Recognition of a bacterial SRPBCC protein by an antibody Fv

An aspartate on a helix of the target, a bacterial SRPBCC family protein, lay where the first and third heavy-chain loops of an antibody Fv met. Around it were other charged side chains, accessible backbone and small hydrophobic patches.

Target sequence: MTITVSEEINAPREHIWNIITDIDSWADTISGIVSIEVIDRPDTGLVGMKWREKRVLFGKEAVETMWISAAEPNSWYETTAENHGAVYSTRVSLDDSNHKVILTMSFSATPTTLISKIMSLMSFMFNGTLRKMLQNDLADIRKIAEIR

Starting Fv: VH: QVQLQQSDAELVKPGASVKISCKASGYTFTKYNMHWAKQKPEQGLEWIGYIIPKYGATKYNEKFKGKATLTADKSSSTAYMQLNSLTSEDSAVYFCKRRKFGHWGQGTTLTVSS VL: DIQMTQSPASLSVSVGETVTITCRASENINNRLAWYQQKQGKSPQLLVYAAKLLADGVPSRFSGSGSGTQYSLKINSLQSEDFGSYYCQHDEPTSLTFGGGTRLEIK

Modelled complex:
Amino acid sequence: MTITVSEEINAPREHIWNIITDIDSWADTISGIVSIEVIDRPDTGLVGMKWREKRVLFGKEAVETMWISAAEPNSWYETTAENHGAVYSTRVSLDDSNHKVILTMSFSATPTTLISKIMSLMSFMFNGTLRKMLQNDLADIRKIAEIR
Amino acid sequence: QVQLQQSDAELVKPGASVKISCKASGYTFTKYNMHWAKQKPEQGLEWIGYIIPKYGATKYNEKFKGKATLTADKSSSTAYMQLNSLTSEDSAVYFCKRRKFGHWGQGTTLTVSS
Amino acid sequence: DIQMTQSPASLSVSVGETVTITCRASENINNRLAWYQQKQGKSPQLLVYAAKLLADGVPSRFSGSGSGTQYSLKINSLQSEDFGSYYCQHDEPTSLTFGGGTRLEIK
Repeated sequence: MTITVSEEINAPREHIWNIITDIDSWADTISGIVSIEVIDRPDTGLVGMKWREKRVLFGKEAVETMWISAAEPNSWYETTAENHGAVYSTRVSLDDSNHKVILTMSFSATPTTLISKIMSLMSFMFNGTLRKMLQNDLADIRKIAEIR
Repeated sequence: QVQLQQSDAELVKPGASVKISCKASGYTFTKYNMHWAKQKPEQGLEWIGYIIPKYGATKYNEKFKGKATLTADKSSSTAYMQLNSLTSEDSAVYFCKRRKFGHWGQGTTLTVSS
Repeated sequence: DIQMTQSPASLSVSVGETVTITCRASENINNRLAWYQQKQGKSPQLLVYAAKLLADGVPSRFSGSGSGTQYSLKINSLQSEDFGSYYCQHDEPTSLTFGGGTRLEIK
């Protein structure tokens, strides 16, 4: 399962990068995030940054532990979460287009057990809701980024 | 425990300026935007604008451009709102507020009288 | 800009009654709506966020509902401490828009 959303942002690449990597501030920037608790912070770079993220999903609070598993500064990073027999991965990337920056999120889920394959049939029914959530997150980021 | 402590009530003459403070504690000041609102007696709440304390960037409700100026001092964890060219229409209670989780200052009453 | 239309402007009701306050947005706000209670001379206090989630310490007689452009706050079995003013607010990262308010008075 893969969901990809994009947003064109009229702001400098470095400014957008600072916003999307300032994990401590996401609870203020992103309306769907209730709180962020940083668990591990690497001495240098982004890889190994780990946090607990509380969200409103389907009218309820849901909690996920995530970490940055790979990164290329000012270009992209990848977050990973592991839950209920599946590995969840989100690639967050910046690209240039027509004097603007395109912010892309690609969310994917890979079942790791036979039981999780059965449950993936139910996740197919929720793809539209997840796409809308991700698009709303990008819109929140764009609105903040375009002020500076 | 998040707290927003505002400066005391002000009584000022028309044409003057006033600067209202909002001191934040119980959280990292630079991680949350600070909003300001106006409430005239027995009337609703009007959004004035906000500041991003980390960068000093501001956005204003168009109605308050030129009237209000928002600043922040990161070292004291304090946001400020200056109101200029005061008239009786500016008499109100002014609140600072953090966007998330309903954290408001106690309000600062401004009275503009000749 | 998004406009929030709140109704009724005032209600006169008795303890034990059930009340509903509504808030209409000029466009879809994707459940980005909060409800506040304000007692006279006090700052507003959060009741509901994300349209439907109760804030910590809020009694279960309060409930939020709605989606899209139509939202409601319901108070079941009204208590004497529930009288005051109520406001809806669109929860947007770059602006705040308040409804006009509802004054809830004892009959």

All structures and outcomes described here were computed, and none was confirmed by experiment. Residues are numbered sequentially along each chain. Each mutant was compared with the working design, the best found up to that point.

With lysine in place of heavy-chain Arg99, predicted affinity fell steeply. This CDR-H3 arginine had hydrogen-bonded to target Ser31 and the backbone of Asp28, the helical aspartate. Lysine kept the charge but perhaps could not bridge those partners as the broad guanidinium group did. The mutant could not be placed reliably on the target and was discarded.

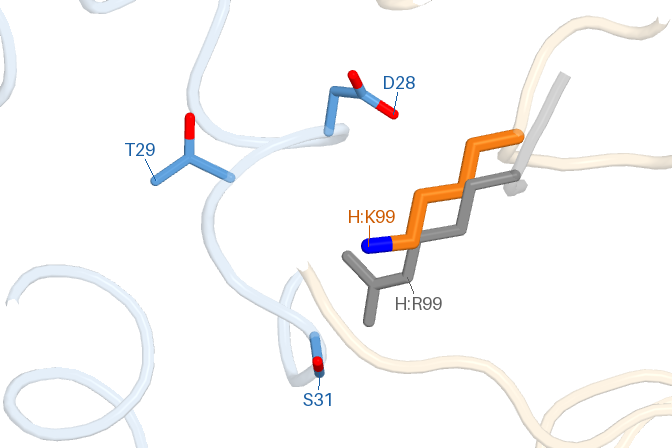
Lysine (orange, new) in place of heavy-chain Arg99 (gray, old), with target Asp28, Thr29 and Ser31 in blue. Here and below, any dashes link polar atoms that lie close in one sampled model; the discussion ignores those that don't recur across predictions.

Phenylalanine in place of light-chain Leu53 was predicted to make the Fv neither tighter nor looser. The ring extended this CDR-L2 contact from target Val56 to Lys60 and Glu61, but light-chain Ala50 lost Val56 and heavy-chain Arg99 rearranged its bonds. Gains and losses may have cancelled, and leucine stayed.

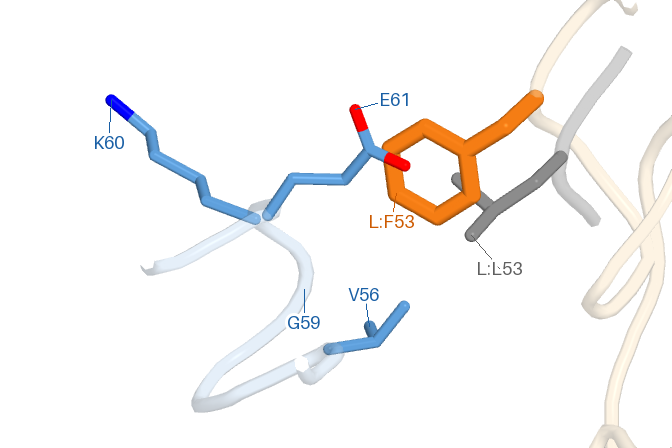
Phenylalanine in place of light-chain Leu53, with target Val56, Lys60 and Glu61.

The computed outcome of glycine, serine and tyrosine in place of heavy-chain Tyr50, Arg99 and Lys100, respectively, was a large loss of binding. Tyr50 had rested against target Ile147, while Arg99 and Lys100 had bonded to the target backbone between Ala27 and Ile33. No dependable complex emerged for this rejected mutant, and no single replacement could be blamed.

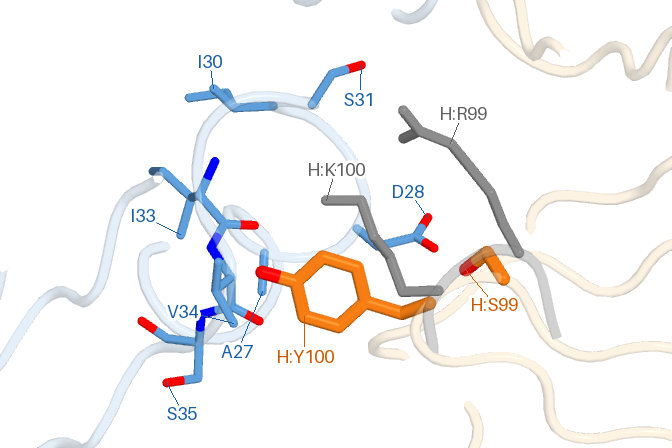
Serine and tyrosine in place of heavy-chain Arg99 and Lys100, overlaid on the earlier pose beside target Ala27, Asp28 and Ser31.

With aspartate in place of heavy-chain Lys31, modelled affinity moved upward. This CDR-H1 position gave up a salt bridge to target Asp22 and brought negative charge near both Asp22 and Asp24, ordinarily a poor exchange. However, its backbone now hydrogen-bonded to target Ser25, as did heavy-chain Lys54. Those bonds may have outweighed the repulsion, and the mutant became the working design.

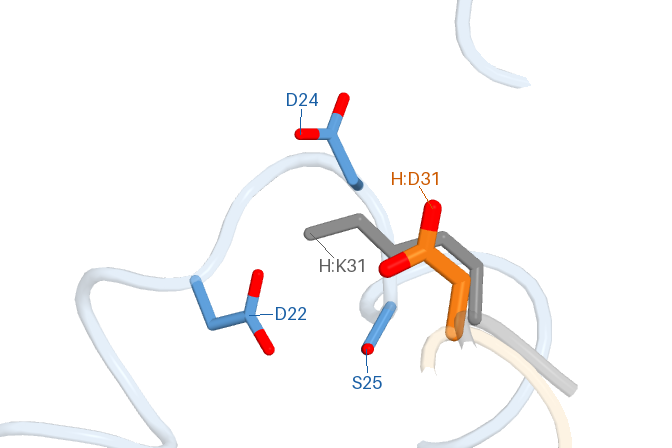
Aspartate in place of heavy-chain Lys31, with target Asp22, Asp24 and Ser25.

Glutamate, isoleucine and aspartate in place of light-chain Asn30, Leu53 and Glu92 made a tighter predicted binder. In CDR-L1, Asn30 had only grazed target Asn136, whereas Glu30 formed a salt bridge with target Lys132. Ile53 added target Lys60 to the contacts with Val56 and Glu61, and Asp92 preserved the CDR-L3 salt bridge to target Lys143. The new charge pair and wider packing were both plausible contributors. All three replacements were carried forward.

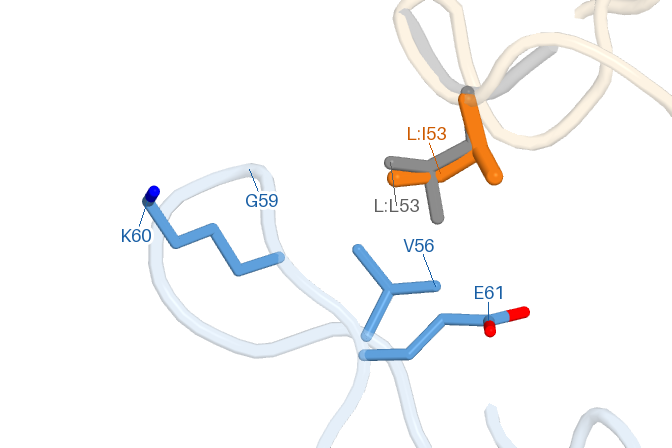
Isoleucine in place of light-chain Leu53, with target Val56, Lys60 and Glu61.

Leucine in place of heavy-chain Tyr55 brought no real change in computed binding. The CDR-H2 tyrosine had lain against target His15, which leucine scarcely reached, suggesting that this contact contributed little. Tyrosine was retained.

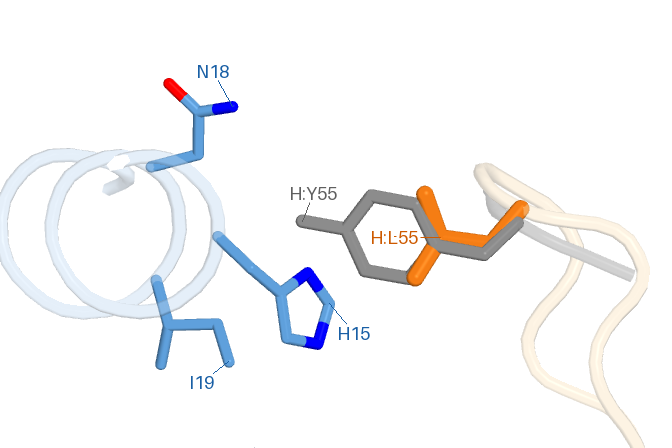
Leucine in place of heavy-chain Tyr55, with target His15, Asn18 and Ile19.

With phenylalanine in place of heavy-chain Tyr55, predicted affinity held level. The ring kept its contact with target His15 and also touched Ile19. The hydroxyl therefore seemed dispensable, but the working design stayed as it was.

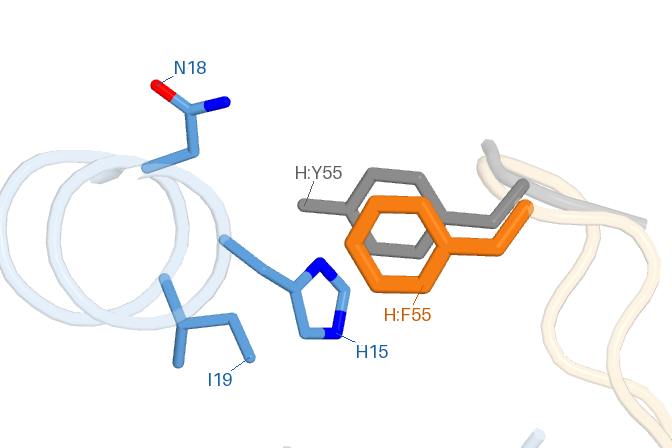
Phenylalanine in place of heavy-chain Tyr55, with target His15, Asn18 and Ile19.

Glutamate in place of heavy-chain Lys100 was expected to make a far looser binder. The lysine had hydrogen-bonded to the backbone of target Ala27, Ile30, Ser31 and Ile33. An ammonium group can donate to clustered carbonyl oxygens, whereas a carboxylate cannot, and this one also lay near the negative charge of target Asp28. That mismatch probably explained much of the loss, although light-chain Arg32 also lost its salt bridge to target Asp140. Lysine was kept.

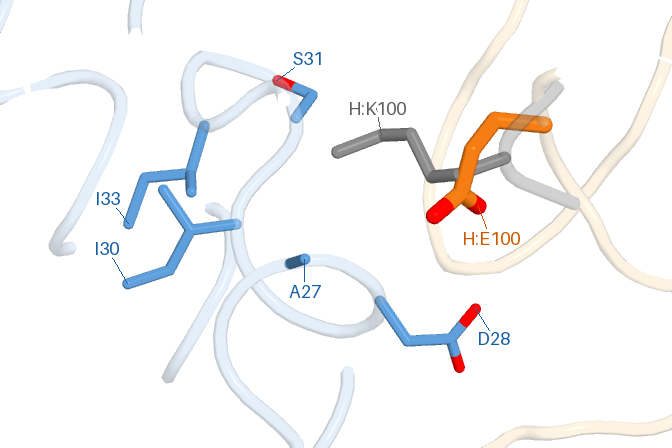
Glutamate in place of heavy-chain Lys100, with target Ala27, Asp28, Ile30, Ser31 and Ile33.

The modelled outcome of arginine in place of heavy-chain Lys59, with leucines in place of light-chain Tyr49 and Ile53, was a loss of binding. Either basic residue merely brushed target Ile147. At framework position 49, leucine still touched target Val34 but lacked tyrosine's hydrogen bond to Glu61, while Leu53 lost target Lys60. Either light-chain change could have mattered, and the set was dropped.

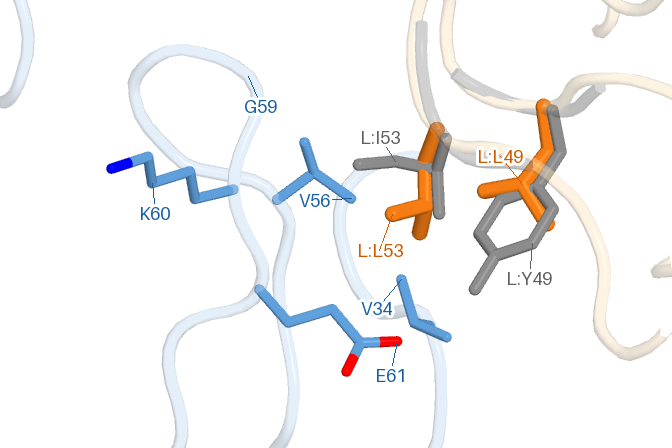
Leucines in place of light-chain Tyr49 and Ile53, with target Val34, Val56, Lys60 and Glu61.

With histidine, serine and isoleucine in place of heavy-chain Asp31, Lys54 and Ala57, computed affinity moved downward. His31 still touched target Asp24 but lost the backbone bond to Ser25. The short Ser54 kept neither lysine's salt bridge to target Asp22 nor its bond to Ser25, and Ile57 remained at the fringe of the interface. Loss of this polar network was a likely cause, and none of the replacements was adopted.

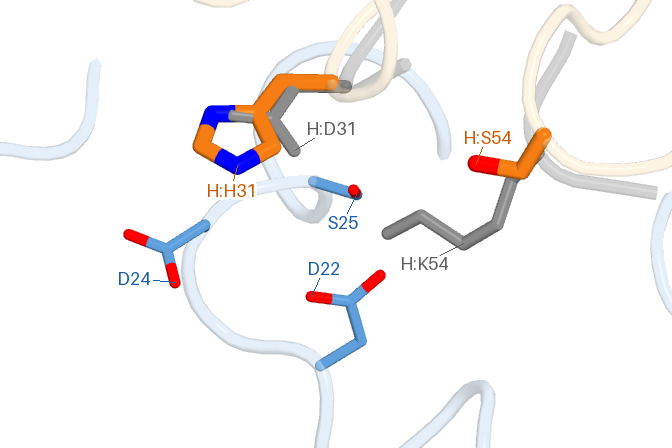
Histidine and serine in place of heavy-chain Asp31 and Lys54, with target Asp22, Asp24 and Ser25.

Histidine and arginine in place of heavy-chain Tyr32 and Tyr50, with lysine in place of light-chain Pro93, made a much looser predicted binder. Tyr32 had leaned on target Asp28, Tyr50 had skimmed target Ile144 and Ile147, and Pro93 had fitted against target Asp140 and Ile144. New charges beside the isoleucines may have been unfavorable, but the position of this discarded mutant was too uncertain to tell.

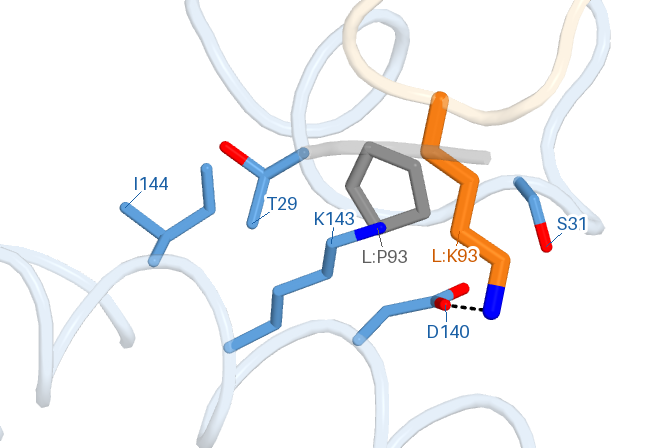
Lysine in place of light-chain Pro93, with target Asp140, Lys143 and Ile144.

The predicted outcome of leucines in place of heavy-chain Lys100 and Phe101, with tryptophan in place of light-chain Ala50, was weaker binding. Leu100 had no side-chain donor for the target backbone, and Leu101 largely gave up the ring's contact with target Val34. Light-chain Arg32 again lost its salt bridge. Trp50 reached target Gly32 as well as Val56, but the added packing apparently did not compensate, and the mutant was set aside.

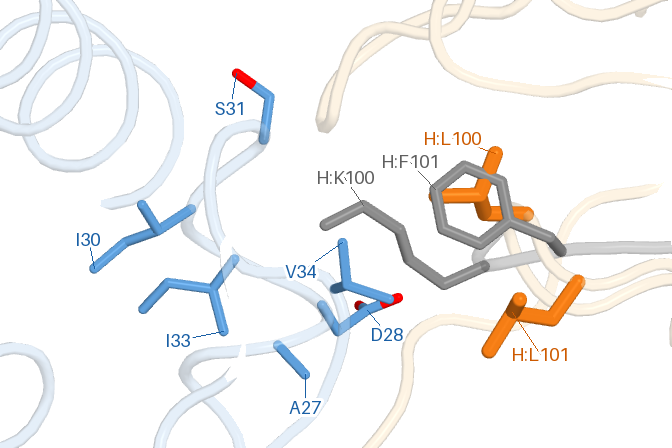
Leucines in place of heavy-chain Lys100 and Phe101, with target Ala27, Ser31, Ile33 and Val34.

With phenylalanine in place of heavy-chain Ile52, modelled affinity rose. This CDR-H2 position exchanged contact with target Ile147 for contact with Arg148, plausibly because an aromatic face suits arginine's flat, charged group. Heavy-chain Tyr55 also settled against Arg148, and heavy-chain Asn33 traded a hydrogen bond to target Asp28 for one to that arginine. The mutant became the working design.

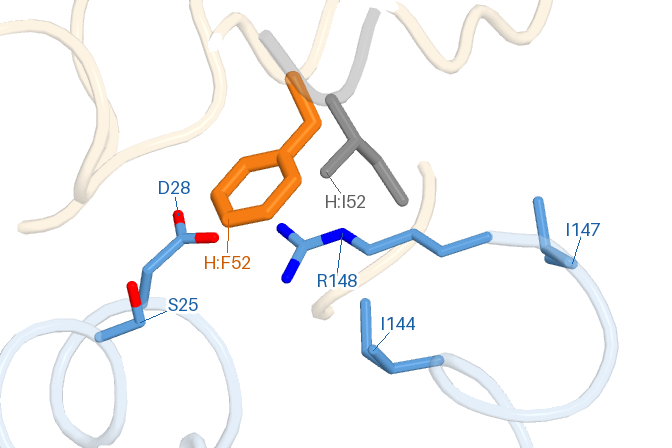
Phenylalanine in place of heavy-chain Ile52, with target Asp28, Ile147 and Arg148.

Arginine in place of heavy-chain Tyr55 left the Fv neither tighter nor looser in the prediction. Packing against target Arg148 gave way to a hydrogen bond with its backbone and contact with target His15. The exchange appeared even, and tyrosine remained.

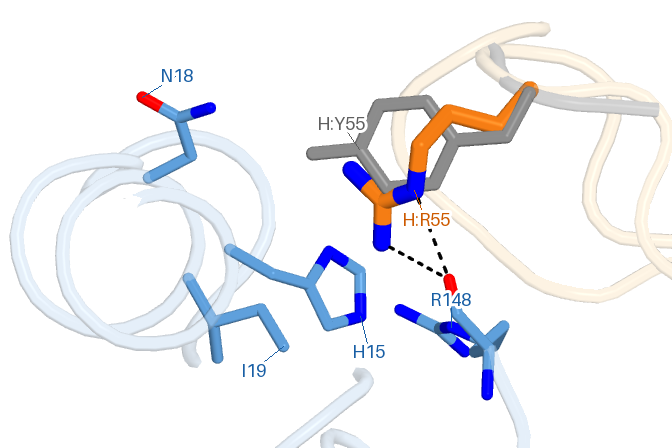
Arginine in place of heavy-chain Tyr55, with target His15 and Arg148.

The computed outcome of valine in place of light-chain Pro93 was a loss of binding. Valine kept target Asp140 and Ile144 and added Lys143, so the contacts did not explain the result. Proline, which was retained, may have helped to hold CDR-L3 in shape.

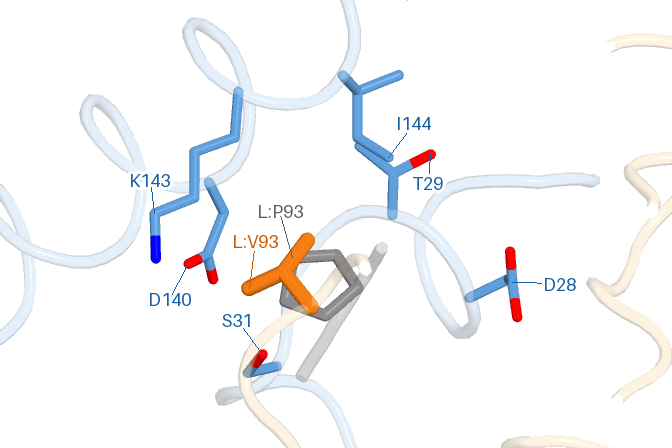
Valine in place of light-chain Pro93, with target Asp140, Lys143 and Ile144.

With threonine in place of heavy-chain Phe52, predicted affinity hardly moved. Threonine made no lasting contact, and heavy-chain Asn33, Tyr55 and Ala57 all lost target Arg148, although light-chain Pro93 gained target Thr29. The contacts left this tolerance unexplained, casting doubt on aromatic packing as the reason phenylalanine had surpassed isoleucine. Phenylalanine stayed.

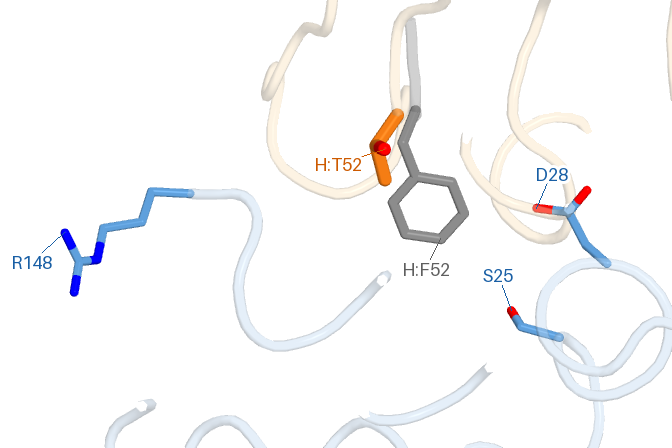
Threonine in place of heavy-chain Phe52, with target Ser25, Asp28 and Arg148.

The best design overall carried heavy-chain Asp31 and Phe52 with light-chain Glu30, Ile53 and Asp92. Its interface was modelled with confidence, and its predicted binding was far better than that of the starting Fv.

Final Fv: VH: QVQLQQSDAELVKPGASVKISCKASGYTFTDYNMHWAKQKPEQGLEWIGYIFPKYGATKYNEKFKGKATLTADKSSSTAYMQLNSLTSEDSAVYFCKRRKFGHWGQGTTLTVSS VL: DIQMTQSPASLSVSVGETVTITCRASENIENRLAWYQQKQGKSPQLLVYAAKILADGVPSRFSGSGSGTQYSLKINSLQSEDFGSYYCQHDDPTSLTFGGGTRLEIK

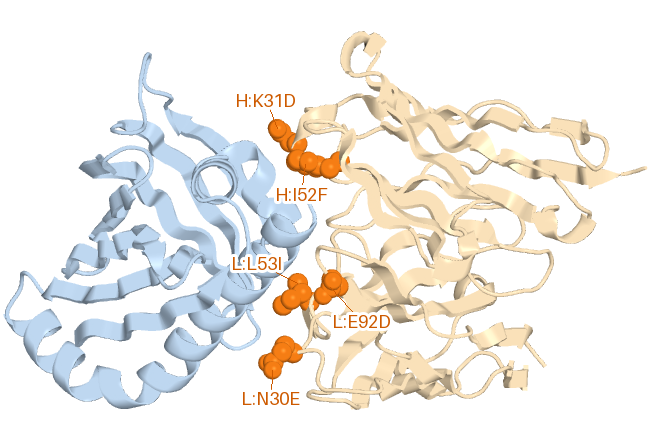
The final complex, with the target in pale blue, the Fv in pale orange and side chains differing from the start as orange spheres.

Taken together, the predictions favored hydrogen-bond donors facing the target backbone from Ala27 to Ile33: arginine at heavy-chain 99, where charge alone did not suffice, and lysine at heavy-chain 100. Nearby, they favored heavy-chain Asp31 and Lys54 bonded to target Ser25. The preferred light chain offered acids at 30 and 92 to target Lys132 and Lys143, Arg32 to target Asp140, Tyr49 and Ile53 to the target's strands, and Pro93 to target Ile144, although most of these were not tested singly. Heavy-chain 55 tolerated varied side chains, and heavy-chain 52 accepted phenylalanine or threonine. The predictions argued against an acid at heavy-chain 100, valine at light-chain 93 and, less certainly, stripping polar contacts or adding positive charges beside target Ile144 and Ile147.